The target is 2-hydroxychromene-2-carboxylate isomerase from Gammaproteobacteria.

Target sequence: MATPITLYFDLVSPYAWLALHAVDAVAQATGRAVIVTPVAFGAILKRHGQPAPVDIPGKRAQIFDDIRWRAAERGLPFTGPPAHPFNPLHGLRLCLAVTDPAIRAVLARQLADAAWSQGRDLQQPQVVLDVAGHCGLPQAWAEAQLTDPGIKQALIDSTGQAADRGVFGVPTFALDGRLFWGNDRIPHLLAAARGEGPPP

Starting minibinder sequence: MSLLDDQLRLKLKNLLSVMKVQKRVFNVKSKQIGKEALETGSKKKDKELEKQFEQISDKYQQLRKRGKEDFKQIIKELME

Backbone model:
Amino acid sequence: MATPITLYFDLVSPYAWLALHAVDAVAQATGRAVIVTPVAFGAILKRHGQPAPVDIPGKRAQIFDDIRWRAAERGLPFTGPPAHPFNPLHGLRLCLAVTDPAIRAVLARQLADAAWSQGRDLQQPQVVLDVAGHCGLPQAWAEAQLTDPGIKQALIDSTGQAADRGVFGVPTFALDGRLFWGNDRIPHLLAAARGEGPPP
Amino acid sequence: MSLLDDQLRLKLKNLLSVMKVQKRVFNVKSKQIGKEALETGSKKKDKELEKQFEQISDKYQQLRKRGKEDFKQIIKELME
């Protein structure tokens, strides 16, 4: 079987929200499974000495305007979260704890929708647990994941590994070790999967 | 096609994918319970496992019923 594509994402990113909605189309077009991999985007930015784009004066409004256009093009309702940035760690840890790729991909998309399409506060563990329950995940199991030190460490490790592989931001797709940063690079990802385009 | 129709079609696609995952979660948990029942064989453990199965089955049936109702509503809105 062909090696899976990895999508690195964080729930705090509205662009990662758009990418989570592209996962099925990428899998269909490439014939490869897409593994969604949570990373802590704030930690990646800190490692590279970069402010979050939404924290730069003036950029927040332009980014949210761009997202409204891009969401409308895709038929995605956009509300934005009650506060941004928000602490995404509950949702990211829960996604990482779900090892089944199909279940994880839907959970991640539902969590991102909760923040970006429904205006819910993912900082509240009950919101994350409600989304998990909607996906059919047992509540006691999900609650245990939010405080599990092993899951906390696994997210740290996932983030470090992504940074070591050259991930600068989210969303980033990885195909056979090659990185495609941002939704606008999806056509290049698809071409590369067909053996087309410039060599690495 | 209007923005509302695009939103309803995406909502339907999302609903169907969530319902598929709800079933997948139920199947995974059911297999785990079945495997434990074969390994233990204790009457006390068997009774505990039956309670666990009833809980996940009841939850899945609730989710399935809600999904079917949502499906009917989305289809109704698309046909209007």
């Amino acid at each position: 079987m062909a090696t899976p594509i990895t999508l690195y994402f964080d729930l705090v990113s509205p662009y990662a929200w758009l990418a989570l909605h592209a996962v099925d189309a990428v899998a269909q077009a490439t014939g490869r499974a897409v593994i969604v991999t949570p990373v802590a985007f704030g930690a990646i930015l800190k490692r590279h000495g970069q402010p979050a784009p939404v924290d730069i004066p003036g950029k927040r409004a332009q980014i949210f305007d761009d997202i409204r256009w891009r969401a409308a093009e895709r038929g995605l309702p956009f509300t934005g979260p009650p506060a941004h940035p928000f602490n995404p760690l509950h949702g990211l840890r829960l996604c990482l704890a779900v090892t089944d790729p199909a279940i994880r991909a839907v959970l991640a998309r539902q969590l991102a929708d909760a923040a970006w399409s429904q205006g819910r506060d993912l900082q509240q563990p009950q919101v994350v647990l409600d989304v998990a329950g909607h996906c059919g995940l047992p509540q006691a199991w999900a609650e245990a994941q939010l405080t599990d030190p092993g899951i906390k460490q696994a997210l740290i490790d996932s983030t470090g590994q992504a940074a070591d592989r050259g991930v600068f931001g989210v969303p980033t797709f990885a195909l056979d070790g090659r990185l495609f940063w941002g939704n606008d690079r999806i056509p290049h990802l698809l071409a590369a999967a067909r053996g087309e385009g410039p060599p690495p | 096609m209007s923005l509302l129709d695009d939103q309803l079609r995406l909502k339907l696609k999302n609903l169907l994918s969530v319902m598929k995952v709800q079933k997948r979660v139920f199947n995974v948990k059911s297999k785990q319970i079945g495997k434990e029942a074969l390994e233990t064989g204790s009457k006390k453990k068997d009774k505990e496992l039956e309670k666990q199965f009833e809980q996940i089955s009841d939850k899945y049936q609730q989710l399935r019923k809600r999904g079917k109702e949502d499906f009917k509503q989305i289809i109704k809105e698309l046909m209007e």

All structures and binding outcomes here are computed predictions, with no experiments behind them.

## Mutant 1: R24P

R24P, within the binding region, is predicted to strongly disfavor binding. In the starting design, which is our parent sequence, Arg24 on the binder's first helix forms a salt bridge with target Asp100 and lies against Asp100, Ala102 and Ile103. With proline, no reliable bound structure emerges. Proline both removes the charge and lacks the backbone NH that a helix uses for hydrogen bonding, so either could be responsible.

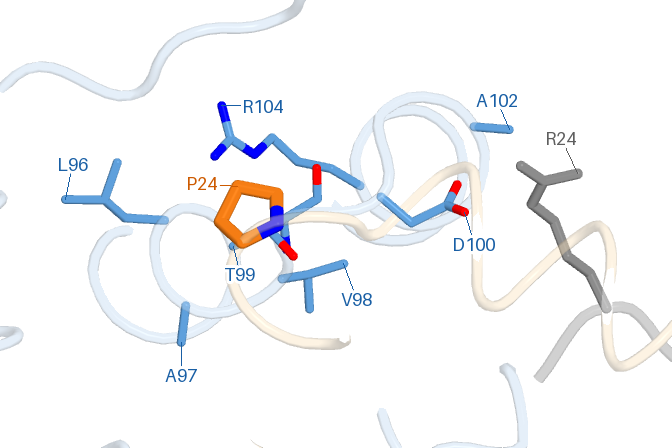
R24P is overlaid on the parent's pose, with the old side chain in gray, the new one in orange and target residues, including Asp100 and Ala102, in blue. Throughout, dashed lines are the polar contacts of just the one model drawn; the text counts only contacts that most of the models share.

## Mutant 2: L3V/Q22F/R24V

One would expect L3V/Q22F/R24V to bind far more weakly than the parent sequence. Binder Leu3 only grazes target Ala72 and Gly75, but binder Gln22 hydrogen-bonds to the backbone of target His134 and rests on Cys135. Phenylalanine cannot make that bond, and valine cannot replace the Arg24 salt bridge. Both losses are plausible causes, though the mutant has no dependable pose to inspect.

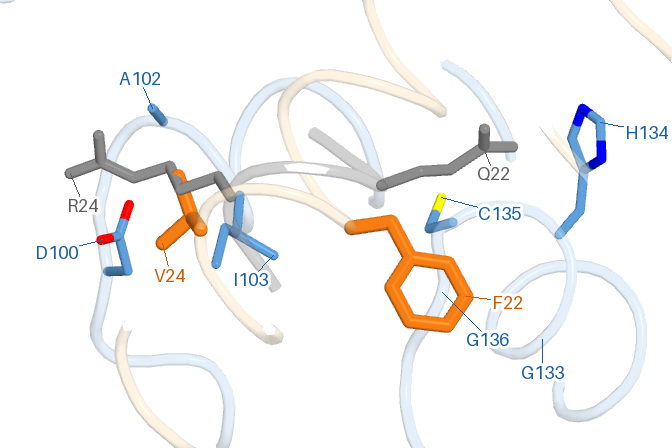
Q22F and R24V are overlaid on the parent's pose near target Asp100, Ile103, His134 and Cys135.

## Mutant 3: L4R/L10Q/V25T

L4R/L10Q/V25T seems to hurt predicted binding badly. In the parent, Leu4 has no lasting contact, Leu10 leans on target Leu76, and Val25 sits against target Ile103, Gly136 and Leu137. The mutant cannot be placed on the target with confidence. Making three hydrophobic positions more polar at once may be too much for this parent, but we cannot blame any single mutation.

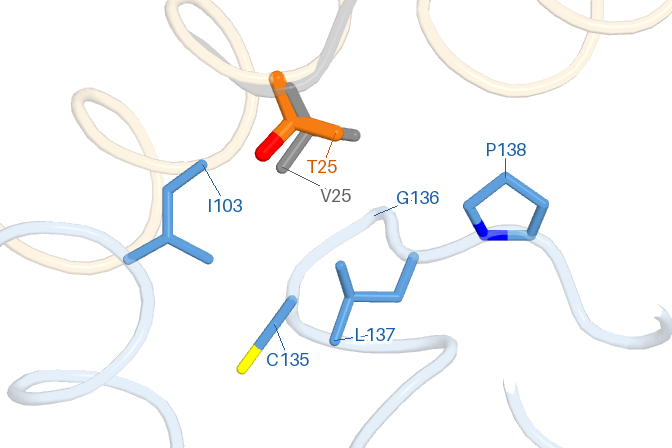
V25T is overlaid on the parent's pose beside target Ile103, Gly136 and Leu137.

## Mutant 4: Q62E

Q62E, on the binder's second helix, has a neutral influence on predicted binding. Neither glutamine nor glutamate holds a contact with the target here, which probably explains why the added charge matters little. The starting design remains the parent sequence.

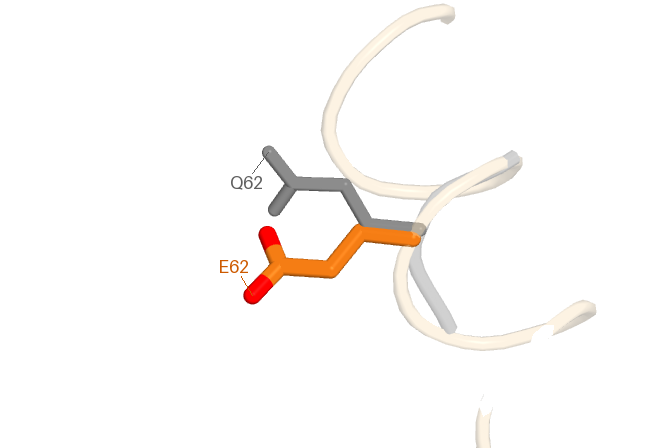
Q62E is shown with no target residue close enough to draw.

## Mutant 5: D6K

We would expect D6K to bind more tightly than the parent sequence. Asp6, early in the binder's first helix, has no stable contact, whereas Lys6 brushes target Ala72, Glu73 and Gly75. Binder Leu3 also settles onto target Ala72. Replacing a negative charge with a positive one near Glu73 may help, although no salt bridge appears. D6K is carried forward.

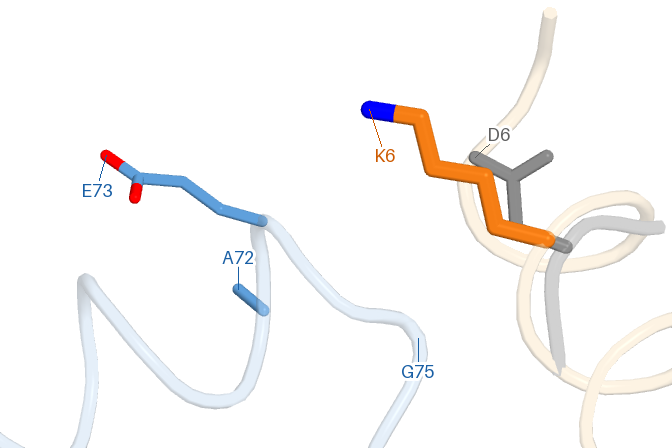
D6K is shown beside target Ala72, Glu73 and Gly75.

## Mutant 6: V25Y

V25Y seems not to matter for predicted binding. Binder Tyr25 keeps valine's contacts with target Ile103 and Leu137 and exchanges Gly136 for Pro138. Meanwhile, binder Lys29 loses its own contact with that proline. The site has room for a ring, but the gain and losses may cancel. Val25 stays.

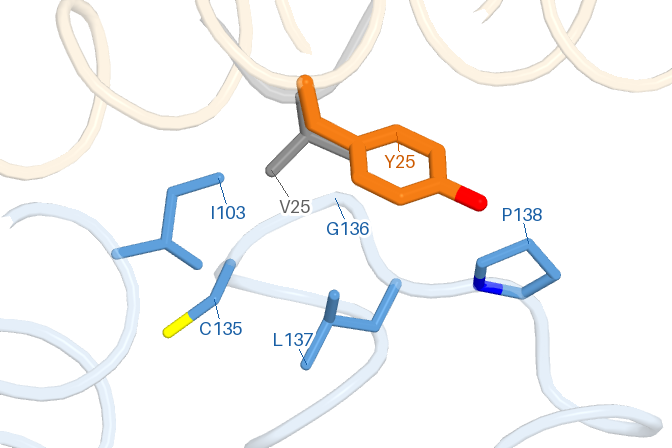
V25Y is shown with target Ile103, Leu137 and Pro138.

## Mutant 7: K29F

K29F, within the binding region, is predicted to strongly favor binding. Binder Lys29 meets only target Pro138, while Phe29 lies against Leu137, Pro138 and Trp141. A nonpolar ring probably suits this hydrophobic patch better than a flexible, charged chain.

The binder's second helix also joins in, with Ile56 against target Pro138 and Lys59 against target Gly133, although binder Leu3 loses its packing with target Ala72. One mutation can thus alter contacts well beyond its own position. The parent sequence now carries D6K/K29F.

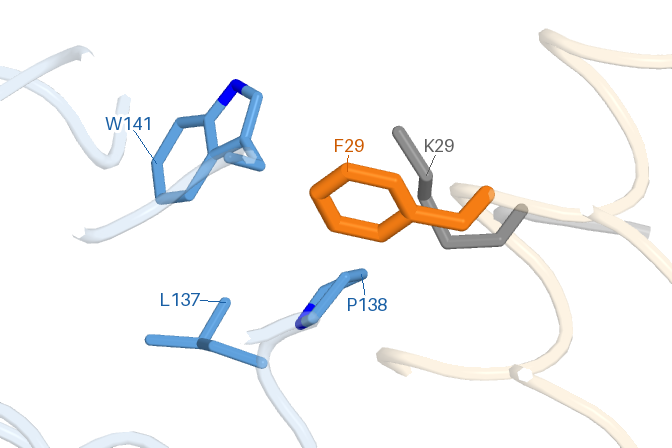
K29F is shown with target Leu137, Pro138 and Trp141.

## Mutant 8: R24M/V28P/F29Y

Compared with the parent sequence, R24M/V28P/F29Y is expected to bind much more weakly. No trustworthy complex is obtained, so we reason from the parent. Methionine cannot form the salt bridge to target Asp100. Binder Val28 only skims target Asp100 and Ile103, but proline there may distort the helix, and Tyr29 brings a hydroxyl to a hydrophobic patch. These effects cannot be separated, and none of the mutations is kept.

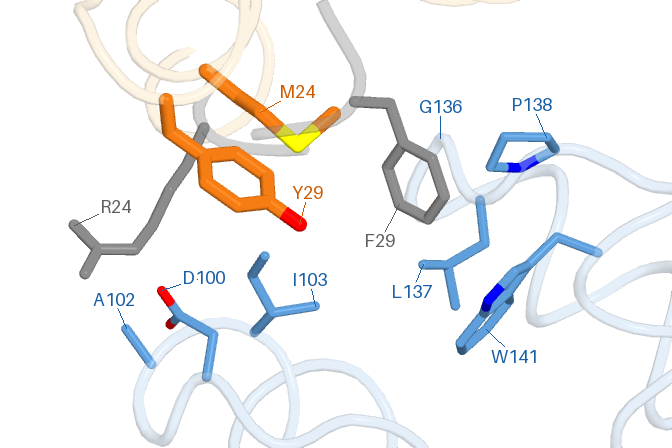
R24M and F29Y are overlaid on the parent's pose near target Asp100, Ile103, Pro138 and Trp141.

## Mutant 9: L4R/L10Q/D46L

L4R/L10Q/D46L appears to help predicted binding. Binder Gln10 retains leucine's contact with target Leu76, adds Gly75 and hydrogen-bonds to target His21. Binder Leu3 returns to target Ala72. Binder positions 4 and 46 have no persistent target contact before or after, so Gln10 is the visible candidate, but its effect is not isolated. All three mutations enter the parent sequence.

Recall that L4R/L10Q also appears in mutant 3, with a different parent and a different third mutation. A poor result for a combination does not rule out its members.

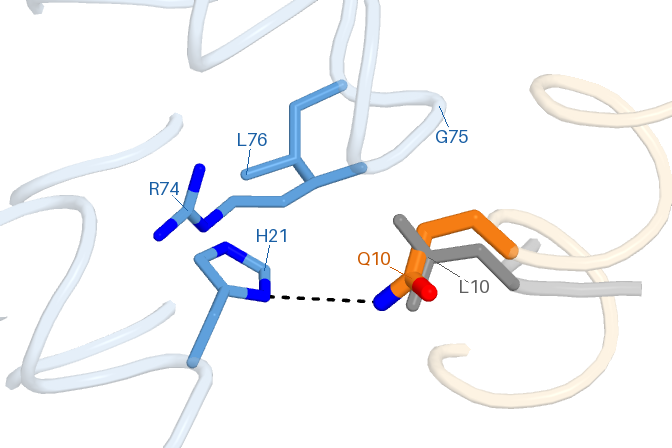
L10Q is shown with target His21, Gly75 and Leu76.

## Mutant 10: Q10M/F29Y/L63F

Q10M/F29Y/L63F, in and around the binding region, is predicted to disfavor binding. Binder Met10 still rests on target Gly75 and Leu76 but lacks the bond to His21. Binder Tyr29 keeps only target Pro138, and the contacts made by binder Ile56 and Lys59 disappear. On the second helix, Phe63 presses on target Gly136, where Leu63 lightly touches Gly133, His134 and Gly136. The losses around position 29 are a likely, though unproven, cause. The parent sequence is unchanged.

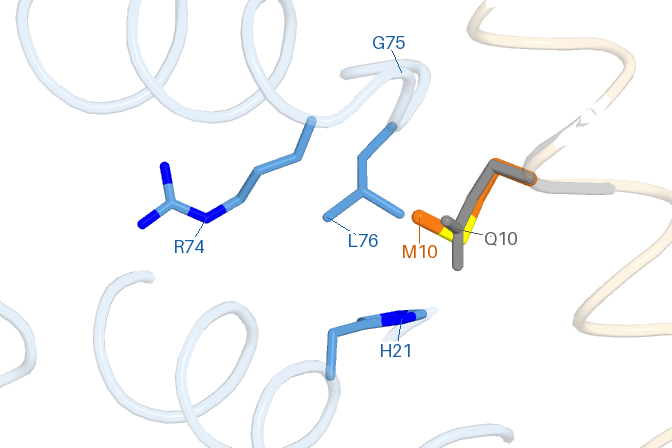
Q10M is shown with target His21, Gly75 and Leu76.

## Mutant 11: K6M

One would expect K6M to bind about as tightly as the parent sequence. Binder Met6 grazes target Ala72, Glu73 and Gly75 just as lysine does. The positive charge therefore looks dispensable, and the benefit of D6K may come mostly from removing aspartate near target Glu73. Lys6 stays.

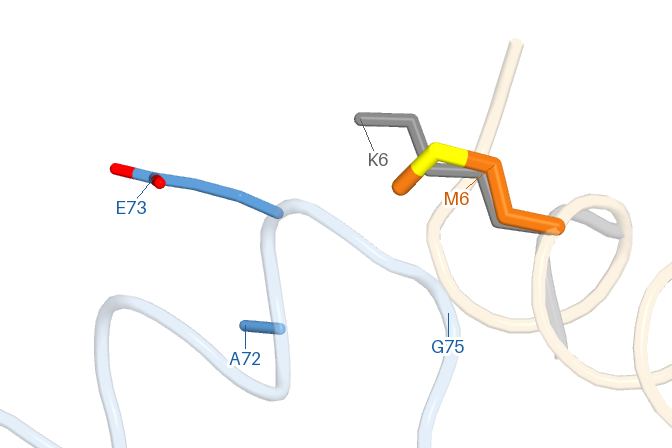
K6M is shown beside target Ala72, Glu73 and Gly75.

## Mutant 12: N14D

N14D seems to make little difference to predicted binding. Binder Asn14 hydrogen-bonds to target Arg109 and Gln110. Aspartate trades those bonds for a salt bridge with Arg109, but also sits near negatively charged target Asp113. The bond from binder Gln10 to target His21 is lost too. Repulsion and lost bonds plausibly offset the new attraction, and Asn14 is retained.

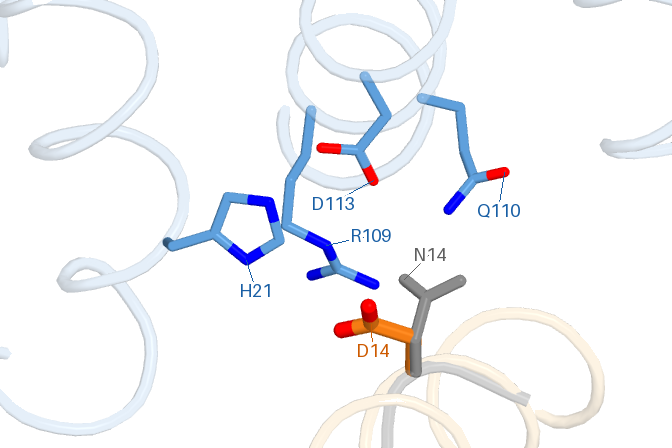
N14D is shown with target His21, Arg109, Gln110 and Asp113.

## Mutant 13: K6H

K6H, at the edge of the binding region, is predicted to have a neutral influence on binding. Binder His6 lies against target Arg74 and Gly75, a firmer contact than lysine makes, but binder Gln10 lets go of target His21 and Leu76. Positions 6 and 10 are one helical turn apart and may trade contacts with little net effect. The parent keeps Lys6.

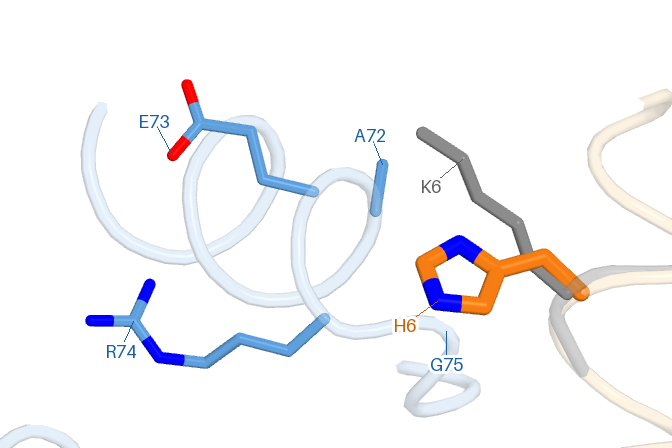
K6H is shown beside target Ala72, Glu73, Arg74 and Gly75.

## Mutant 14: F29H

We would expect F29H to bind more weakly than the parent sequence. Binder His29 holds target Pro138 but loses Leu137 and Trp141, and binder Ile56 and Lys59 lose their contacts. This repeats the pattern seen with Tyr29, now from a single mutation. A ring alone is apparently not enough, and phenylalanine's nonpolar character probably matters. Phe29 stays.

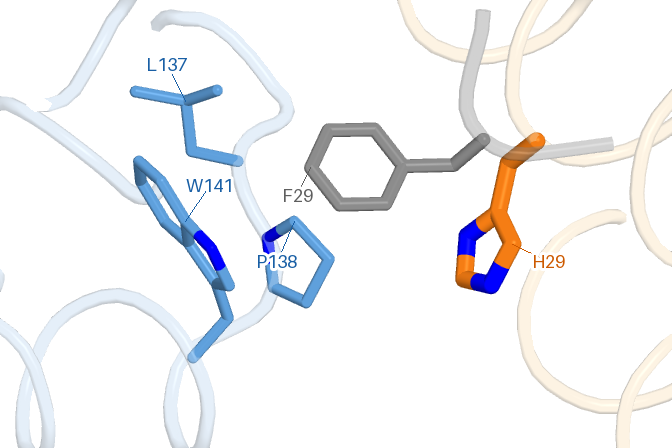
F29H is shown with target Leu137, Pro138 and Trp141.

## Mutant 15: Q7I/V25T/R66E

Q7I/V25T/R66E appears not to matter for predicted binding. Binder Ile7 keeps glutamine's contact with target Gly75 but loses Pro77. Binder Thr25 gives up target Ile103, stays against Gly136 and Leu137, and hydrogen-bonds to the backbone of Cys135. Binder Glu66 loses arginine's faint contact with target His134. The new bond may compensate for lost packing, and V25T, also present in mutant 3, is evidently tolerated in this setting. The mutations are not carried forward.

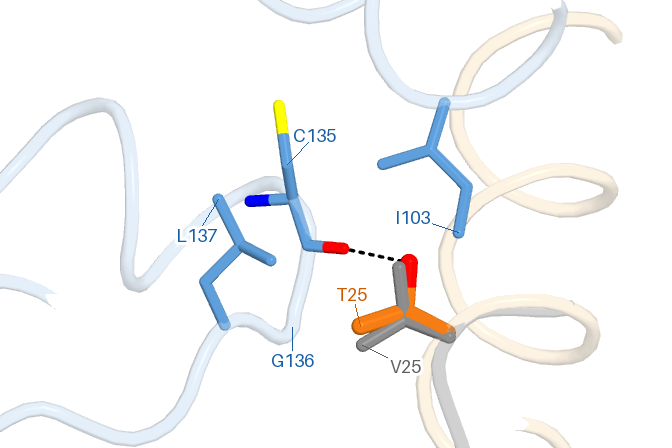
V25T is shown with target Ile103, Cys135, Gly136 and Leu137.

## What the predictions favor

The best design is mutant 9, which carries L4R/D6K/L10Q/K29F/D46L relative to the start and is predicted to bind far better.

Final sequence: MSLRDKQLRQKLKNLLSVMKVQKRVFNVFSKQIGKEALETGSKKKLKELEKQFEQISDKYQQLRKRGKEDFKQIIKELME

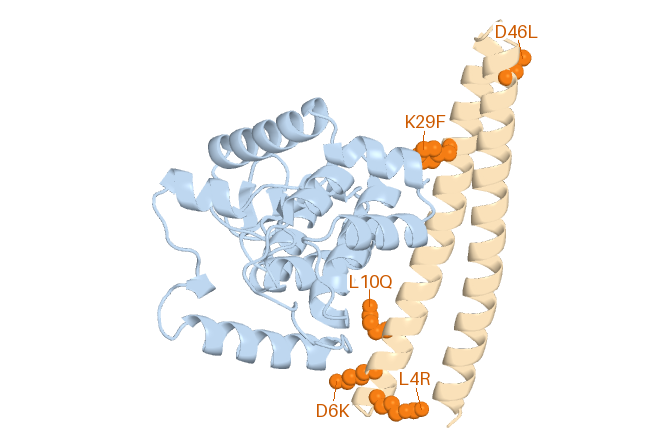
The final complex is shown with the target in pale blue, the binder in pale orange and side chains that differ from the start as orange spheres.

The predictions favor an interface carried by the binder's first helix. The clearest preference is for phenylalanine at position 29, against target Leu137, Pro138 and Trp141, with support from binder Ile56 and Lys59. Nonpolar binder Val21 and Val25 together cover target Ile103, Val106 and Leu137, though position 25 also accepts tyrosine and, in one combination, threonine.

The favored design also pairs polar groups: binder Arg24 with target Asp100, binder Gln22 with the target His134 backbone, and binder Asn14 and Ser17 with target Arg109. Every mutant lacking Arg24 fares far worse, although each introduces a proline or changes other positions too. Glutamine suits binder position 10, but its bond to target His21 can be lost without an evident net penalty. Position 6 accepts lysine, methionine or histidine.

The predictions argue against aspartate at binder position 6, against lysine, histidine and probably tyrosine at position 29, and against proline within the binding helix.